Student: The target is a bacterial TerB family tellurite resistance protein, or possibly one domain of it: MTKDAFKERGKAFEARYFSKLSEEKAKALKNKLQKEHDLEELQNQTGITDTDLLGRLLDHGITAAEITSLTLFPIAYVAWADGKLDAKEKEAIAKACHDFGITKNSATMELMQSWLDHPTDEELFELWTQWMQALLEHMEPDDAKGFGINIKNKTLSVAKASRSFLGLGAAISHTEQEVLNKVQKVLQI

The starting binder is a nanobody, numbered sequentially along its chain: DVQLVESGGGVVQPGGSLRLSCVASGYLGGFDFIGWYRQAPGKEREKVAHILFGIGPYYADSAKGRFTISRDESKNTVYLQMNSLRPEDTAAYYCRAKRILRREDYWGQGTLVTVSS

In silico complex, binder last:
């Protein structure tokens, strides 16, 4: 009687252990299949065949749904130029983005919010650079120039609007200008 | 494999309005560039408006303040709202969509807009 009770406890423990291990394996397989699907979608959207580049984009949350939003990265990059970004600045930037046509619940606004919540890193700037250089190479020259100027102007407009909203005047800081100069060099303007 | 079908063209009096639609079909994912072009009789095709990478619209000088380009992703549709139409807006209007890095460049068949005076 007591010997059978101990045996049943041992079976219950083993069953729970194997069930937990099976759940972990099932979750790992689901995540792998999802990443493979996301990579294929991003490759189909972009035509990029470099799987290391695609994987790094996904690691930064840039899926096929968000890849076109990556072009707006300079807005966040300039916003973090001074090394800090408080809640009022984030609100002002989000408002400025909404004013030029990014809707509140869009993938673009969600990605922008993500970038504003944490300091942007240099790998994301390098990814944006690679993405942008590829786009500019595949554009007609006049369109490429206009595209670069458009990105610069929106970036500057957001920086100025957020500073004016905060009562800081319209001039951007020296550090913001230095970051903007890096962006302009990538845009070849 | 992407097909673009324009609609909404017609005959309208000066000062009138039309809304053009361009429905995209047979594709996966989104376009990097979506634009409206027009070609008047005897003239070169010219850009009217575009949306590039969600940055927001661009308008040619002739369209600014009168035309609005917009996109409804749930319907794979791009619109051109044309207000305060003038006789010089008479043209065939074409939708264009590109996936730039894939070198995909699609044109619709066009829809005719006539502004009669």
């Amino acid at each position: 009687m007591t010997k059978d009770a101990f045996k049943e406890r041992g079976k219950a423990f083993e069953a729970r252990y194997f069930s937990k291990l099976s759940e972990e394996k099932a979750k790992a397989l689901k995540n792998k299949l999802q990443k493979e699907h996301d990579l294929e979608e991003l490759q189909n959207q972009t035509g990029i065949t470099d799987t290391d580049l695609l994987g790094r984009l996904l690691d930064h949350g840039i899926t096929a749904a968000e890849i076109t939003s990556l072009t707006l990265f300079p807005i966040a990059y300039v916003a973090w130029a001074d090394g800090k970004l408080d809640a009022k600045e984030k609100e002002a930037i989000a408002k400025a983005c909404h004013d030029f046509g990014i809707t509140k619940n869009s993938a673009t606004m969600e990605l922008m919010q993500s970038w504003l919540d944490h300091p942007t890193d240099e790998e994301l700037f390098e990814l944006w650079t690679q993405w942008m250089q590829a786009l500019l190479e595949h554009m007609e020259p006049d369109d490429a120039k206009g595209f670069g100027i458009n990105i610069k102007n929106k970036t500057l407009s957001v920086a100025k609007a957020s500073r004016s909203f905060l009562g800081l005047g319209a001039a951007i800081s020296h550090t913001e200008q230095e970051v903007l100069n890096k962006v302009q060099k990538v845009l070849q303007i | 494999d992407v097909q673009l079908v324009e609609s909404g063209g017609g005959v309208v009096q000066p000062g009138g309005s039309l809304r053009l639609s361009c429905v995209a079909s047979g594709y996966l994912g989104g376009f990097d560039f979506i634009g409206w072009y027009r070609q008047a009789p005897g003239k070169e095709r010219e850009k009217v408006a575009h949306i590039l990478f969600g940055i927001g619209p661009y308008y040619a000088d002739s369209a600014k303040g009168r035309f609005t380009i917009s996109r409804d992703e749930s319907k794979n549709t791009v619109y051109l709202q044309m207000n305060s139409l003038r006789p010089e807006d008479t043209a065939a209007y074409y939708c264009r969509a590109k996936r730039i890095l894939r070198r995909e460049d699609y044109w619709g068949q066009g829809t005719l807009v006539t502004v009669s005076s």

Where do they meet?

Tutor: On a mostly helical site. Binder CDR2 rests against target Leu72, Leu135 and Phe147, while CDR3 reaches from target Asn44 and Gln45 across to Ala134 and His138. All structures and outcomes here are computed, with none measured by experiment.

Student: What does Tyr58Leu do in the binder's CDR2?

Tutor: Predicted binding stays about level, so it is set aside. Tyr58 has no steady target contact, and leucine only grazes target Asn150. Nearby, binder Phe53 gains packing on target Trp131, while binder Ile55 loses a backbone hydrogen bond to target Lys154.

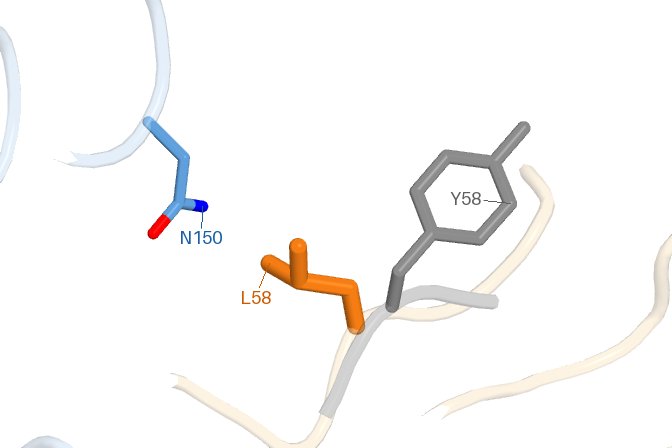
Tyr58Leu near target Asn150, with the old side chain gray, the new one orange and target residues blue. Dashes in these pictures mark polar contacts in a single prediction; the discussion ignores those that don't recur across predictions.

Student: And Leu101Pro, in CDR3?

Tutor: That brings a large predicted loss and is dropped. Leu101 nestles among target Ile48, Trp131, Ala134, Leu135 and His138; with proline, no reliable bound arrangement emerges. Its ring probably restricts the loop and covers this mostly hydrophobic patch poorly.

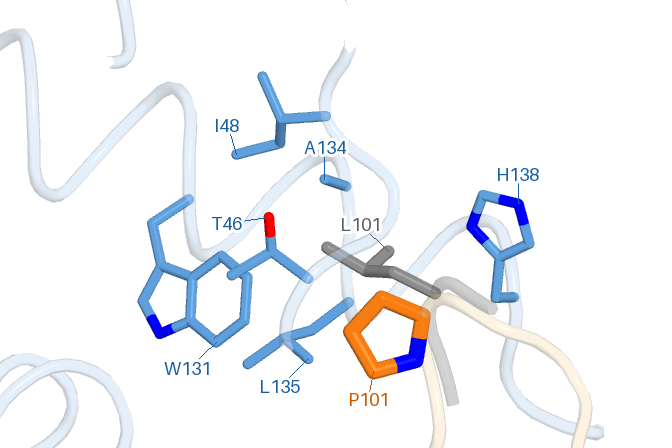
Leu101Pro with target Ile48, Trp131, Ala134, Leu135 and His138.

Student: How about Gly30Asp in CDR1?

Tutor: It is a poorer predicted binder, so glycine stays. The Gly30 backbone hydrogen-bonds to target Gln45, whereas the variant's placement is uncertain. A short, charged side chain may be awkward here.

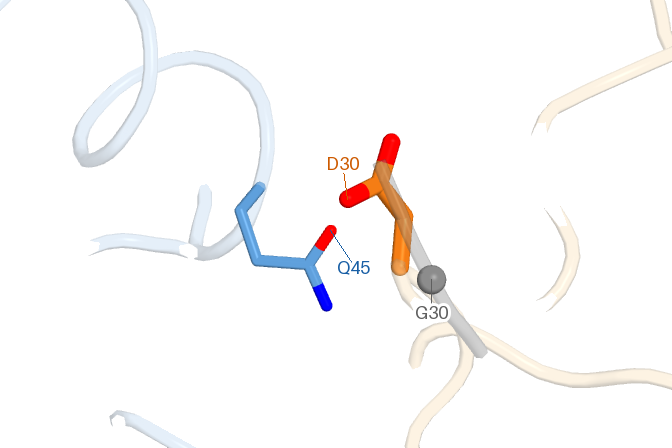
Gly30Asp, laid onto the earlier design's pose, beside target Gln45.

Student: What happens with Arg102Glu in CDR3?

Tutor: The predicted loss is large, and it is discarded. Arg102 hydrogen-bonds to the backbone of target Asn44 and lies against Asn44 and Gln45. Glutamate leaves the complex ill-defined, perhaps because it cannot donate a hydrogen bond to a backbone carbonyl.

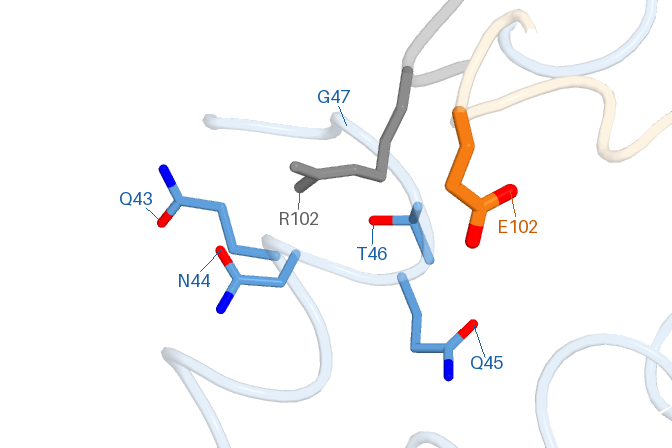
Arg102Glu beside target residues Gln43 to Gly47.

Student: What about Leu28Lys/Leu101Val/Arg102Gln together?

Tutor: They give a predicted gain and become the working design. Gln102 hydrogen-bonds to the backbones of both target Asn44 and Gln45 and rests on Gly47. Val101 covers less than leucine, touching target Gly47 and Ala134, and CDR1 position 28 has no steady contact either way. Binder Arg99 also gains a bond to the target's Asn44 backbone, though binder Ile55 loses its bond to target Lys154. The added backbone bonding may help, but no single change can take the credit.

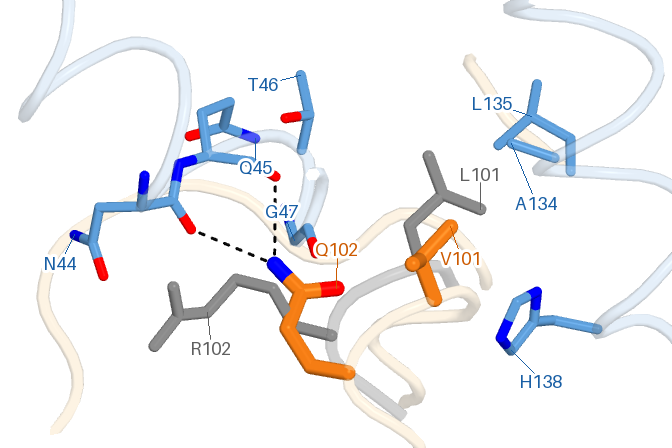
Leu101Val/Arg102Gln with target Asn44, Gln45, Gly47, Ala134, Leu135 and His138.

Student: How does Arg99Thr fare in CDR3?

Tutor: It is a much poorer predicted binder, so arginine stays. Arg99 bonds to the backbone of target Asn44, and the threonine variant cannot be placed with confidence. Threonine is probably too short to substitute.

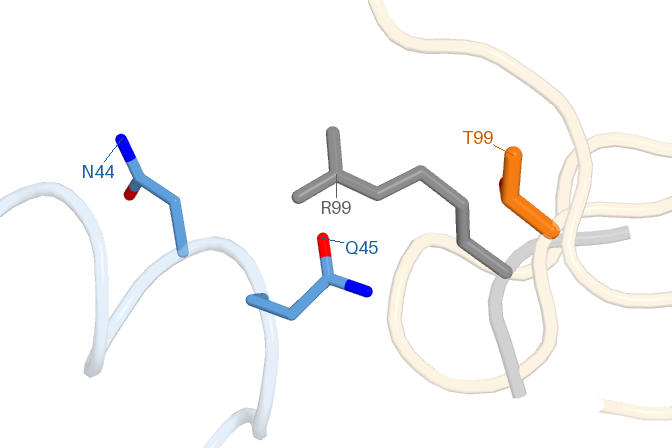
Arg99Thr near target Asn44 and Gln45.

Student: And Pro57Thr in CDR2?

Tutor: The prediction hardly moves, and the working design stands. Pro57 has no steady contact, and threonine merely brushes target Asn150. Binder Ile55 stops packing on that residue and binder Arg96 loses its salt bridge to target Glu140, apparently at little cost.

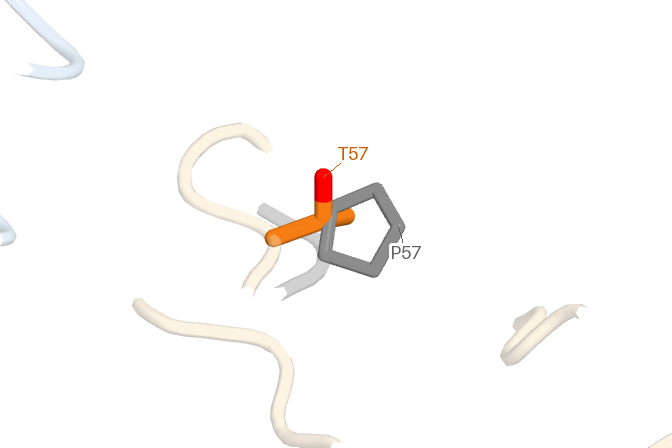
Pro57Thr, with no target residue close enough to be drawn.

Student: What comes of Phe33Leu/Arg96Ser/Arg99Gln?

Tutor: A large predicted loss, so none is kept. In CDR1, Phe33 lightly touches target Asp143; in CDR3, Arg96 pairs with target Glu140 and Arg99 bonds to the Asn44 backbone. The variant has no dependable pose. Losing Arg99 could suffice, given the threonine result, but the effects cannot be separated.

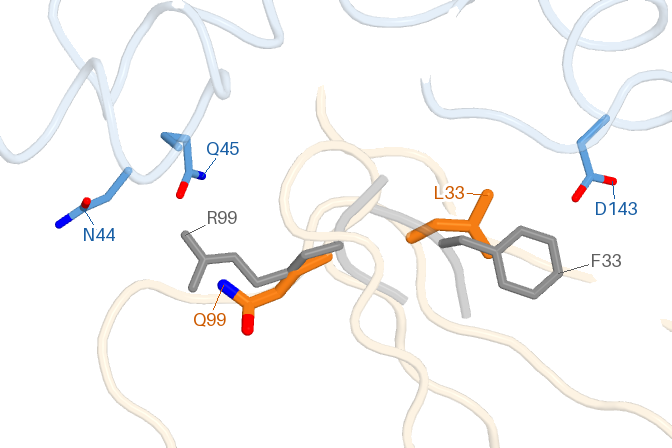
Arg99Gln and Phe33Leu with target Asn44, Gln45 and Asp143.

Student: What does Gly30Ile do?

Tutor: Predicted binding is essentially unchanged, and glycine remains. In the working design Gly30 only skims target Gln45, while Ile30 makes a backbone hydrogen bond to it. Since isoleucine fits, aspartate's trouble may be charge rather than bulk, although that change was made in the starting design.

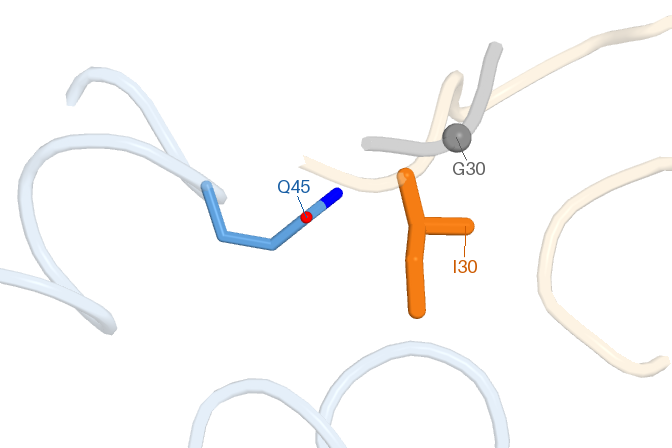
Gly30Ile beside target Gln45.

Student: And Gln102Gly?

Tutor: This is a far poorer predicted binder and is not kept. Glycine removes the side chain that lies along target Asn44, Gln45 and Gly47, and no convincing complex forms in the prediction. It may also loosen the loop.

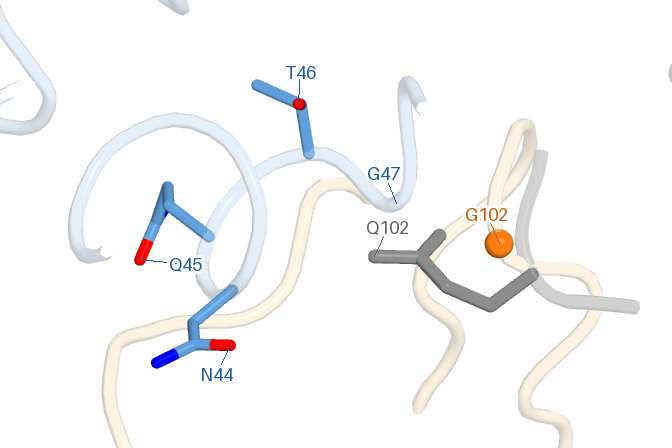
Gln102Gly beside target residues Asn44 to Gly47.

Student: How about His50Arg in CDR2?

Tutor: There is no clear predicted gain or loss, so histidine stays. A glancing contact with target Asp143 becomes a salt bridge, and binder Val101 picks up target Leu135. The contacts don't explain why this brings no benefit, though pairing charges does carry the cost of shedding their water.

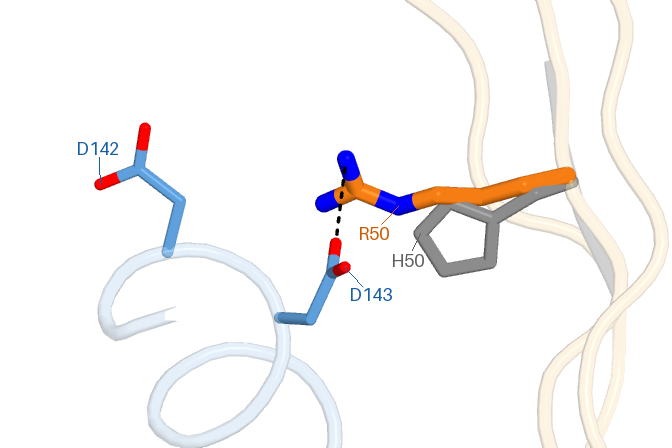
His50Arg near target Asp142 and Asp143.

Student: What about Arg99His?

Tutor: It produces a large predicted loss and is left behind. Where arginine bonds to the backbone of target Asn44, histidine yields no trustworthy pose. It can donate hydrogen bonds, but like threonine it is shorter and usually uncharged, so reach or charge may matter.

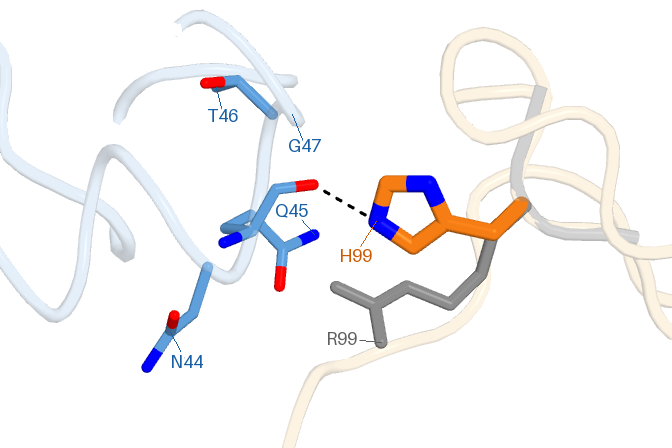
Arg99His near target residues Asn44 to Gly47.

Student: And Gln102Thr?

Tutor: The result is a much poorer predicted binder, so glutamine is retained. With threonine replacing the residue bonded to target Asn44 and Gln45, the binder's position becomes uncertain. Taken with arginine, glutamate and glycine, this suggests the position needs both length and a hydrogen-bond donor.

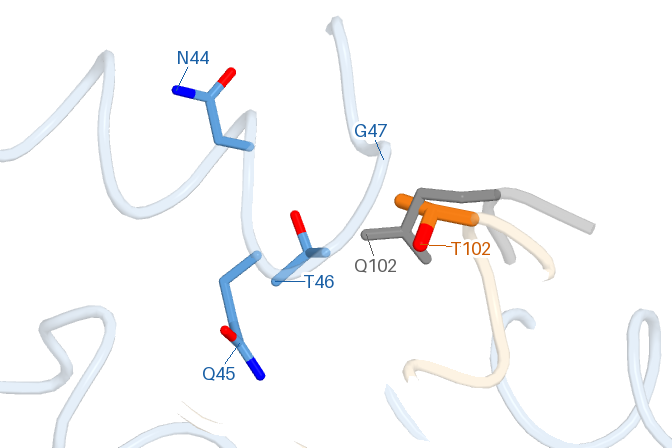
Gln102Thr beside target residues Asn44 to Gly47.

Student: What does Gly56Ala do in CDR2?

Tutor: It brings a large predicted gain and joins the working design. Gly56 scarcely meets target Asn150 and Lys154, whereas alanine packs against Phe147 and Asn150. Binder Ile55 gives up its packing on Asn150 but regains its backbone bond to Lys154, and binder Val101 reaches target Leu135. The methyl group probably fills a small gap and may steady the loop.

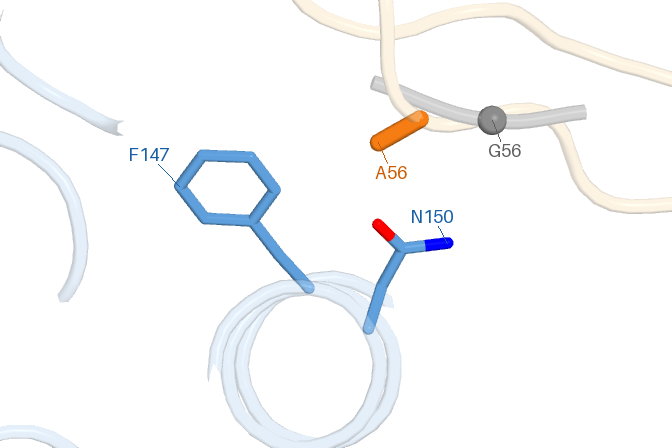
Gly56Ala with target Phe147 and Asn150.

Student: And Val101Leu?

Tutor: That is a better predicted binder, and it is carried forward. Valine touches target Gly47, Ala134 and Leu135; the longer leucine keeps these and adds Thr46 and His138. Binder Arg103 also gains a hydrogen bond to target His138. Restoring the original leucine suggests that the earlier combined gain came from Leu28Lys, Arg102Gln or both.

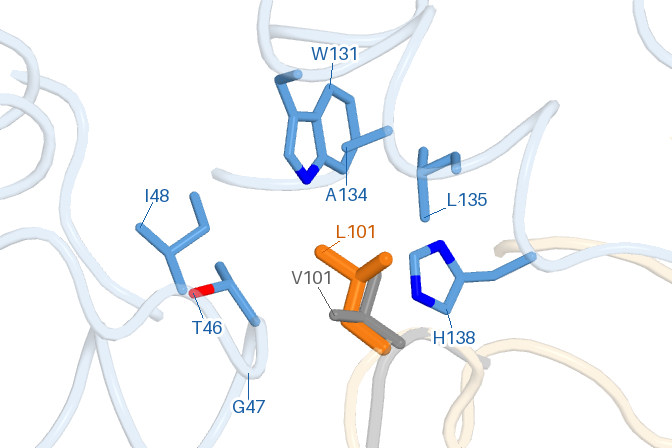
Val101Leu with target Thr46, Gly47, Ile48, Trp131, Ala134, Leu135 and His138.

Student: Which design is best overall?

Tutor: This last one, carrying Leu28Lys/Gly56Ala/Arg102Gln. It is a far better predicted binder than the start, with a confidently modelled interface. Its sequence is: DVQLVESGGGVVQPGGSLRLSCVASGYKGGFDFIGWYRQAPGKEREKVAHILFGIAPYYADSAKGRFTISRDESKNTVYLQMNSLRPEDTAAYYCRAKRILQREDYWGQGTLVTVSS

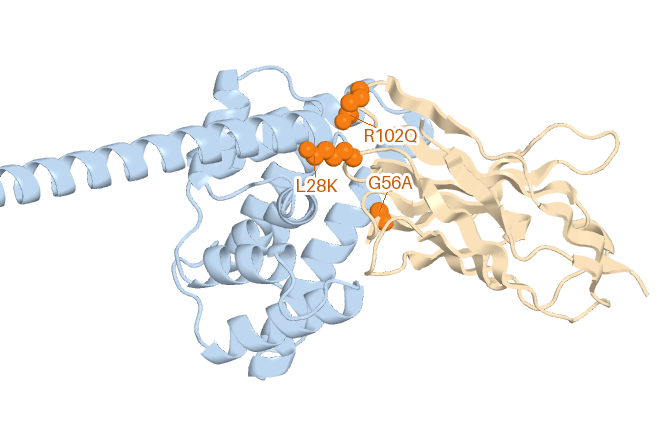
The final complex, with the target pale blue, the binder pale orange and side chains that differ from the start as orange spheres.

Student: So what does this target want from a binder?

Tutor: The predictions favor hydrophobic packing bordered by hydrogen bonds. Binder Leu52, Phe53, Ile55 and Ile100 cover the surface around target Leu72, Trp131, Leu135, Met139 and Phe147, though none is varied here. Alanine suits binder position 56, against target Phe147, better than glycine, and leucine suits 101, against target Ala134, Leu135 and His138, better than valine.

Along the backbone of target Asn44 and Gln45, they favor long hydrogen-bond donors: binder Arg99, and glutamine or arginine at 102. The changes made at binder positions 50, 57 and 58 make little predicted difference. They argue against aspartate at 30, threonine or histidine at 99, proline at 101, and glutamate, glycine or threonine at 102.